User: The target is a PRY1-like protein (isoform X2) from Macrosiphini aphids, possibly just one domain: MALNDLSQNWANELAKRDVASHRPNNAYGENIYTIKSTEQVTELGIKAVNSWYNEIKYFDFQGSNDDMAASTKAFHFTQVIWKDSSELGVGASKSSKSGKLYVVCNYDPHGNIRSQFKDQVLQPSAGVP

The starting nanobody is: EVQLVESGGGTVQPGGSLRLSCEVSGTTNIILAMGWDRQAPGKQRELVATIDSRGKINYADSVKGRFAISRDKDKNTVYLEMNNLKPEDTAVYYCDVELAGRGYHGRDFSWGQGTQVTVSS

This is the structural model for those sequences.
């Protein structure tokens, strides 16, 4: 509940500013997705998660923790699957200026801690989607 | 802005012990994790040990069982107790901190200026 309010308040702020940026001093993990569409987006959450998960192509499961921490292009993916991140908040808002939609997710506890990638980002089993 | 002050380095014989400390000040940002890296001459900087805000600890394989990291919860101070030191532990040891609100533009960490640890026979 509190994570949903946090996420919604930030999504509203991003839509107002019409720019994607991370909440300052955020104790939670944060993924942000934007899309400009004239269609009603009833599956906005699915599109966001798919976009974030597709960063798996940038992640080397055979790397060291330091290698993984340097792979910042995969950080939406690694936060989505972070083993210990057990609570999720979701918010979404549309900019009246541009029509852009902003989806903000917050994860508790915060993922993407440099030393923890090998422990927290587990390789999918073969044949599992 | 953020200040990290390391102390406790020095020269010891193989098998010796040292205790490093680092105080973090000059920030109101939430500290997500604190830790130690090291860099030997001609080598890449490597992670040594970390402790996160929940108390989860991680060590490099090369120091596991010999080094112990701890944090003073009332202060923004992290410690590294180094035991059974070997010549290969010779390096500049850097304190690091991961702060909340990180970007992806190389501002994920703040590093101290380092303290020299030398293990010589």

Where does it sit?

Advisor: Mostly on target loops, around His22 to Ala27 and Pro109 to Gln116, with contacts to helix residues Phe75 and Asp119. Numbering is sequential along each chain, not an antibody scheme. All structures and changes in binding here are predictions, not measurements.

User: What does Leu32Ser/Arg102Tyr do to the nanobody?

Advisor: It is expected to hurt badly. CDR1's Leu32 rests against target His110 and Ile113, while CDR3's Arg102 only grazes target His22. Losing the leucine's hydrophobic contact may matter, but the variant has no reliable pose to show it.

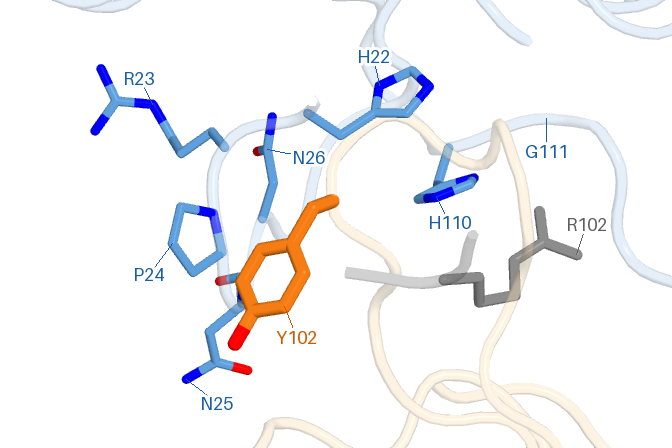
Arg102Tyr, laid onto the parent's pose near target His22 and Asn25, with the old side chain gray, the new one orange and target residues blue. These views use one predicted model apiece and draw its polar contacts as dashes; the text goes by what most predictions agree on, which may be fewer bonds.

User: And Ile30Arg/Phe109Tyr?

Advisor: This pair is expected to hurt. In CDR1, Arg30 keeps the backbone hydrogen bond to target Asn25 but loses isoleucine's packing there. In CDR3, Tyr109 still lies against target Arg114 and adds a hydrogen bond, evidently without rescuing the variant.

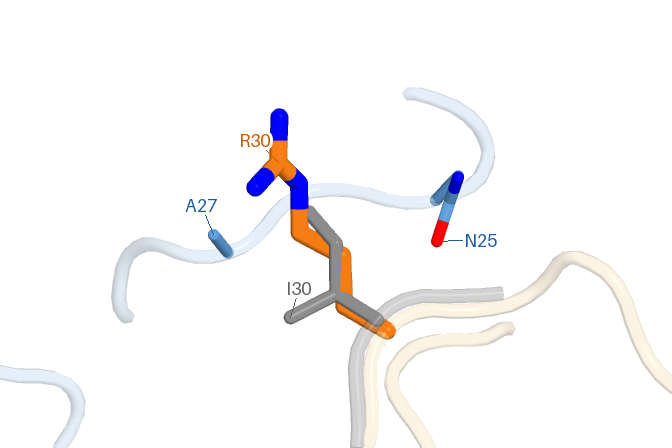
Ile30Arg beside target Asn25 and Ala27.

User: What about Asp96Asn?

Advisor: It is expected to help, and becomes the parent. Surprisingly, it trades a CDR3 salt bridge with target Arg114 for a faint contact. The contacts don't explain the gain. Perhaps, with binder Asp37 already pairing with that arginine, a second acid costs more to strip of water than it returns.

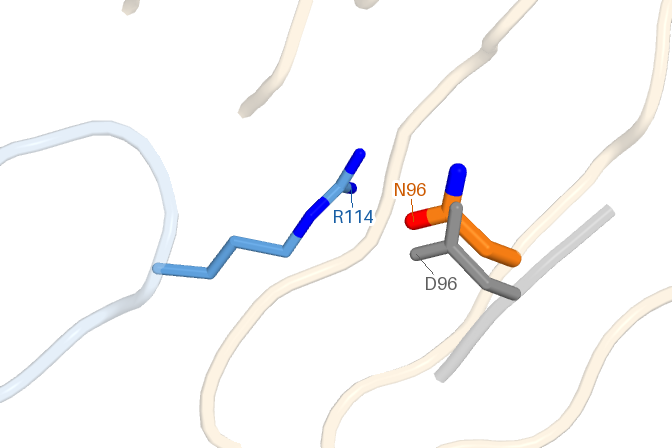
Asp96Asn beside target Arg114.

User: Tyr104Ser?

Advisor: Little change is expected, and the parent stays. This CDR3 tyrosine now only brushes target Phe75, and serine brushes target His22 instead, so the ring appears dispensable.

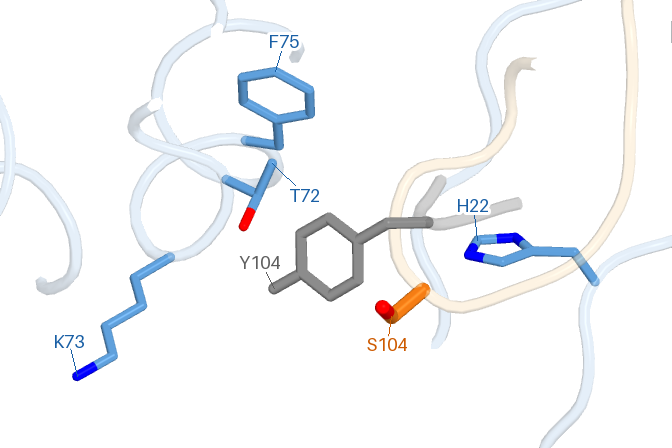
Tyr104Ser near target His22 and Phe75.

User: How does Thr50Arg/His105Phe fare?

Advisor: It is expected to hurt. CDR2's Thr50 hydrogen-bonds to target Ser115. Arginine bonds to the backbone of target Arg114 instead, bringing two positive charges close, a plausible penalty. In CDR3, Phe105 keeps histidine's contact with target Phe75 and swaps His76 for Thr72.

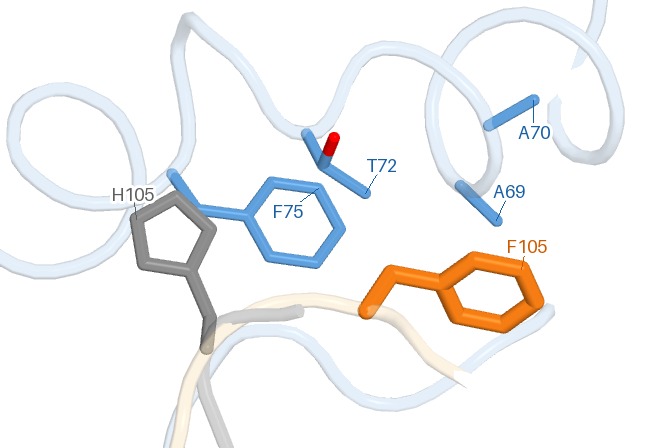
His105Phe near target Thr72 and Phe75, with the parent laid onto the new pose.

User: Arg107Ser/Phe109Asp?

Advisor: These are also expected to hurt. CDR3's Arg107 lies against target Phe75 and hydrogen-bonds to the Asn112 backbone, while serine hardly reaches the target. Asp109 forms a salt bridge with target Arg114 but gives up the ring's packing, and binder Glu98 loses target Ile113.

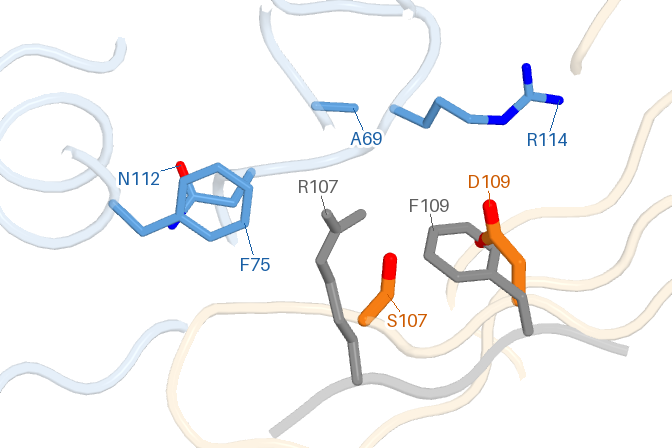
Arg107Ser/Phe109Asp with target Phe75, Asn112 and Arg114.

User: What happens with Glu98Arg/His105Pro?

Advisor: It is expected to hurt a great deal. CDR3's Glu98 touches target Ile113 and hydrogen-bonds to the Arg114 backbone. Arginine does neither, and its charge probably suits that neighbourhood poorly. Pro105 leaves target Phe75 and His76 for His110, and binder Lys56 loses its salt bridge to target Asp119.

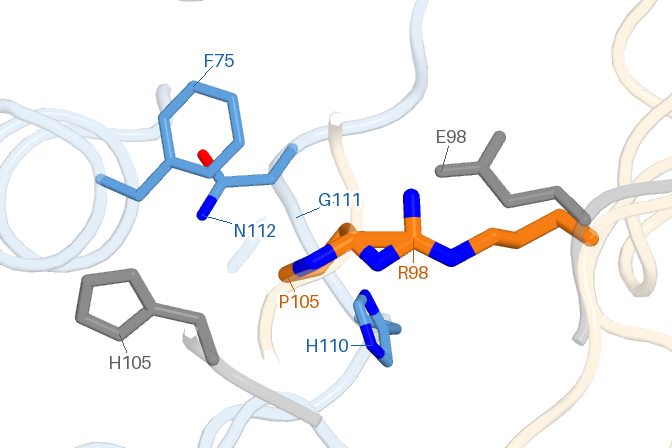
Glu98Arg/His105Pro near target Phe75, His110 and Asn112, with the parent laid onto the new pose.

User: Thr50Tyr/Tyr104Pro?

Advisor: Together they are expected to help, and both carry forward. Tyr50 stays against target Ser115 and hydrogen-bonds to Arg114 without adding positive charge. Pro104 makes a backbone hydrogen bond to target His22 and may stiffen CDR3. Framework Leu47 also shifts from target Ser115 to Asn65 and Arg114. Neither mutation can be credited alone.

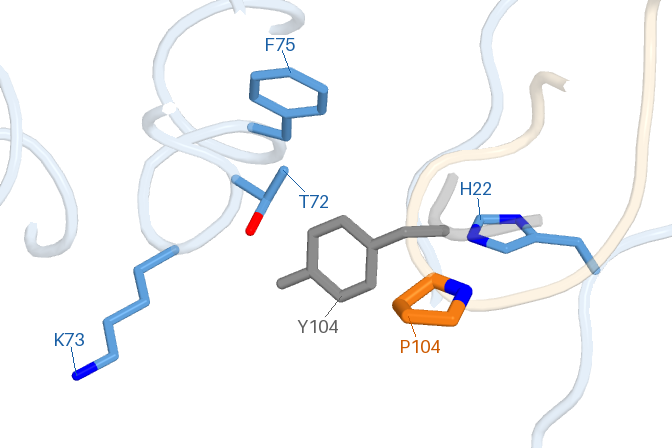
Tyr104Pro near target His22, Thr72 and Phe75.

User: What about Thr28Asp/Arg107Asn?

Advisor: Binding is expected to stay about the same, so the parent remains. CDR1's position 28 loses a backbone hydrogen bond to target Asn25. Arg107, here touching target Phe75 and bonded to the Ala69 backbone, gives way to an asparagine bonded to the Asn112 backbone. Arginine seems replaceable there.

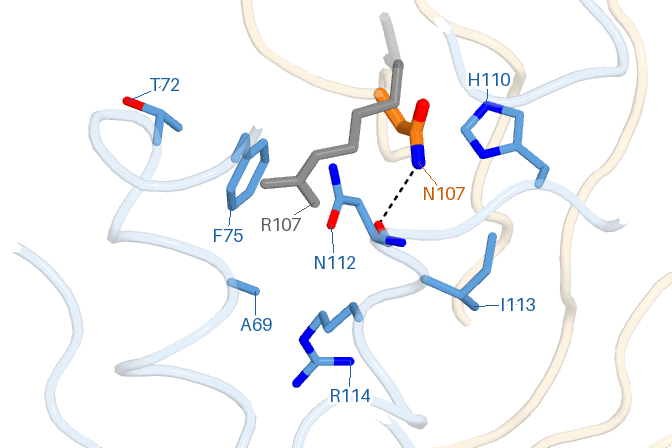
Arg107Asn near target Ala69, Phe75 and Asn112.

User: Asp52Gln/Gly103Phe?

Advisor: This variant is expected to hurt substantially. CDR2's Asp52 hydrogen-bonds to target Gln116, and the longer glutamine loses that bond. Phe103 adds bulk to CDR3 yet, like glycine, only skims target His22. Binder Leu32 and Leu47 lose packing too, and new salt bridges from binder Arg54 and Lys56 apparently don't compensate.

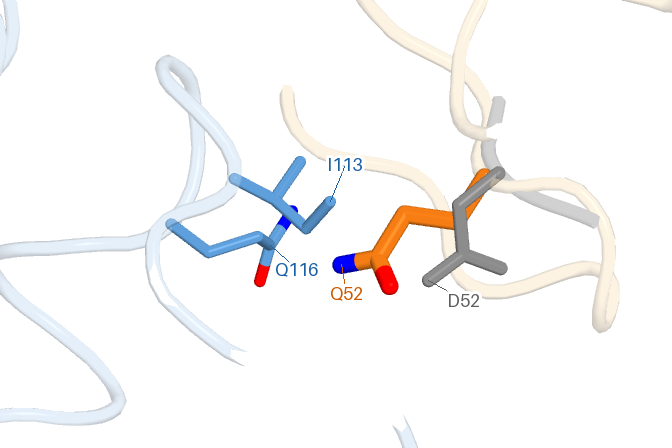
Asp52Gln beside target Ile113 and Gln116.

User: And Lys56Glu/Arg107Lys?

Advisor: They are expected to hurt severely. CDR2's Lys56 lies along target Gln116 and pairs with Asp119. Glutamate loses the salt bridge and carries the same charge as that aspartate. Lys107 makes only glancing contacts, but since arginine seems replaceable there, position 56 is the likelier cause.

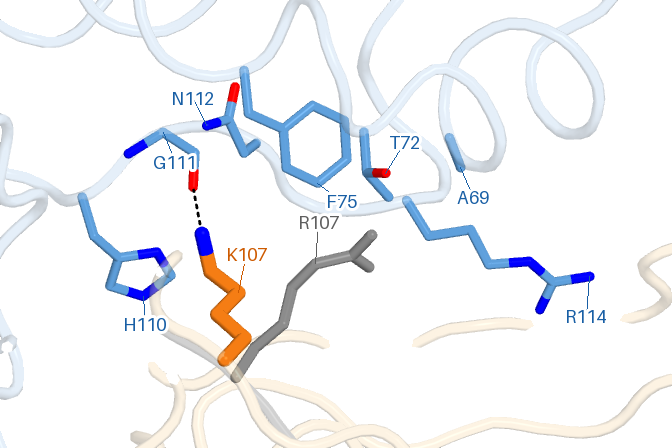
Arg107Lys near target Phe75, His110 and Asn112.

User: Ile30Gly/Gly106Asp?

Advisor: This one is expected to hurt. Glycine gives up Ile30's packing against target Asn25 and Ala27, along with the backbone hydrogen bond. Asp106 finds no steady partner where CDR3's glycine had faint contacts. Binder Ala100 and Trp111 also lose packing, suggesting a looser fit overall.

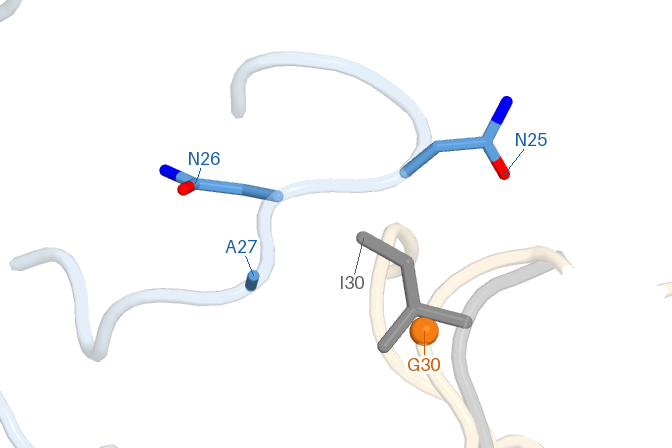
Ile30Gly beside target Asn25 and Ala27.

User: How about Lys56Asn/Phe109Trp?

Advisor: It is expected to hurt a lot. Trp109 keeps the contact with target Arg114 and adds Ala69, but Asn56 loses the salt bridge to target Asp119 and most contact with Gln116. Both replacements of Lys56 accompany large predicted losses, which points to the lysine, though neither is isolated.

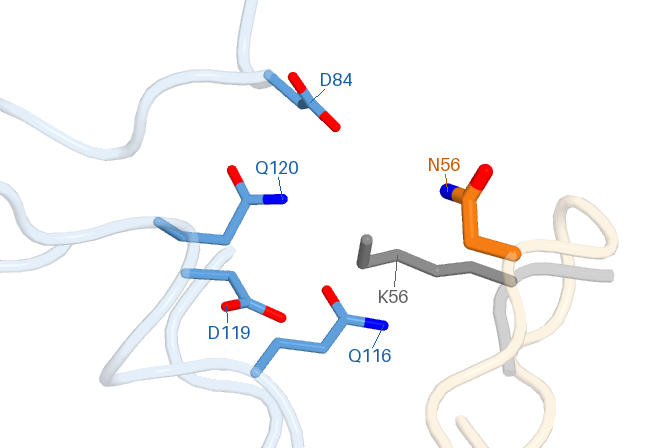
Lys56Asn near target Gln116 and Asp119.

User: His105Tyr/Arg107Met?

Advisor: The pair is expected to help and becomes the parent. His105 touches just target Thr72 and Phe75. Tyrosine nestles among target His22, Gly29, Glu30, Phe75, Gln79, His110 and Asn112, hydrogen-bonding to Asn31 and the Glu30 backbone. Met107 leaves target Ala69 and Phe75 to lie against His110 and Asn112. Tyrosine's hydroxyl may anchor it in a way phenylalanine cannot, though methionine could also be making room.

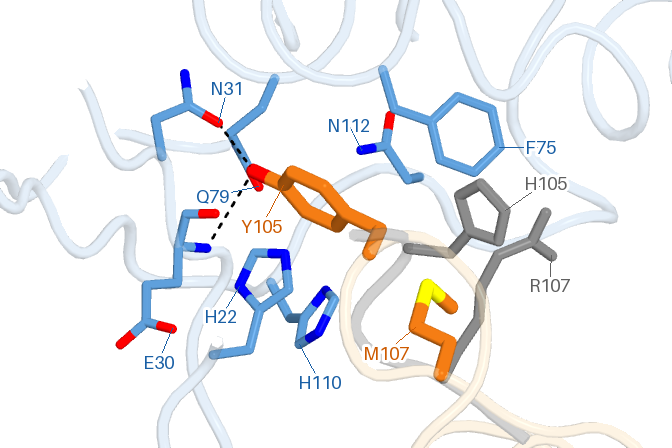
His105Tyr/Arg107Met among target His22, Glu30, Asn31, Phe75, His110 and Asn112.

User: Leu32Ile/Asn58Ser?

Advisor: That is expected to hurt. Ile32 keeps target His110 and adds Ala27 and Ile113, but the shorter Ser58 in CDR2 loses asparagine's hydrogen bond and packing with target Ser115. Binder Tyr105 also slips off target His22. These losses seem to outweigh the added contacts.

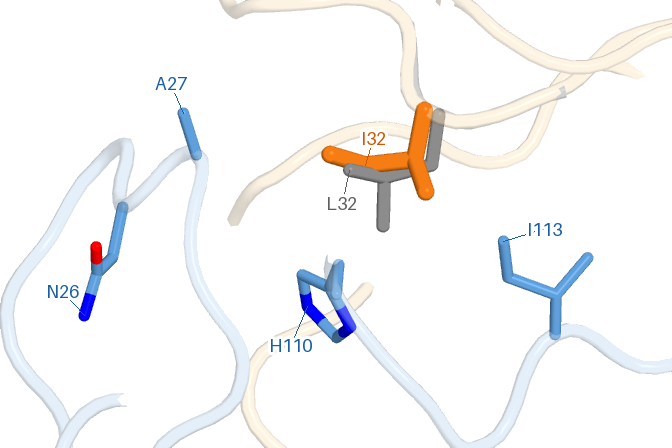
Leu32Ile near target Ala27, His110 and Ile113.

User: Which design comes out best overall?

Advisor: The one carrying Thr50Tyr/Asp96Asn/Tyr104Pro/His105Tyr/Arg107Met. It has a confidently modelled interface and is predicted to bind far better than the start: EVQLVESGGGTVQPGGSLRLSCEVSGTTNIILAMGWDRQAPGKQRELVAYIDSRGKINYADSVKGRFAISRDKDKNTVYLEMNNLKPEDTAVYYCNVELAGRGPYGMDFSWGQGTQVTVSS

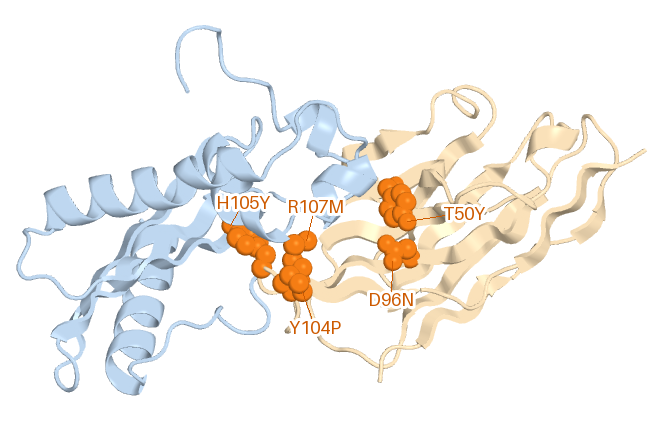
The final complex, target pale blue and binder pale orange, with side chains that differ from the start as orange spheres.

User: So what does this target want from a binder?

Advisor: The predictions favor tyrosine at binder position 105, combining ring packing with hydrogen bonds near target Glu30 and Asn31, flanked by Pro104 and Met107. Around target Arg114, they favor binder Tyr50, Phe109, Asp37 and Glu98, with neutral asparagine at 96. Along target Ser115, Gln116 and Asp119, they favor the binder's polar Asn58 and Asp52 and positive Lys56. Binder Ile30 and Leu32 supply hydrophobic contact with target Asn25, Ala27 and His110.

They disfavor removing the charge at 56, placing arginine at 50 or 98 near target Arg114, and shrinking the side chains at 30 or 32. Most of this is inferred from paired mutations, with Asp96Asn the only isolated gain. That variant also shows that a salt bridge need not improve predicted binding.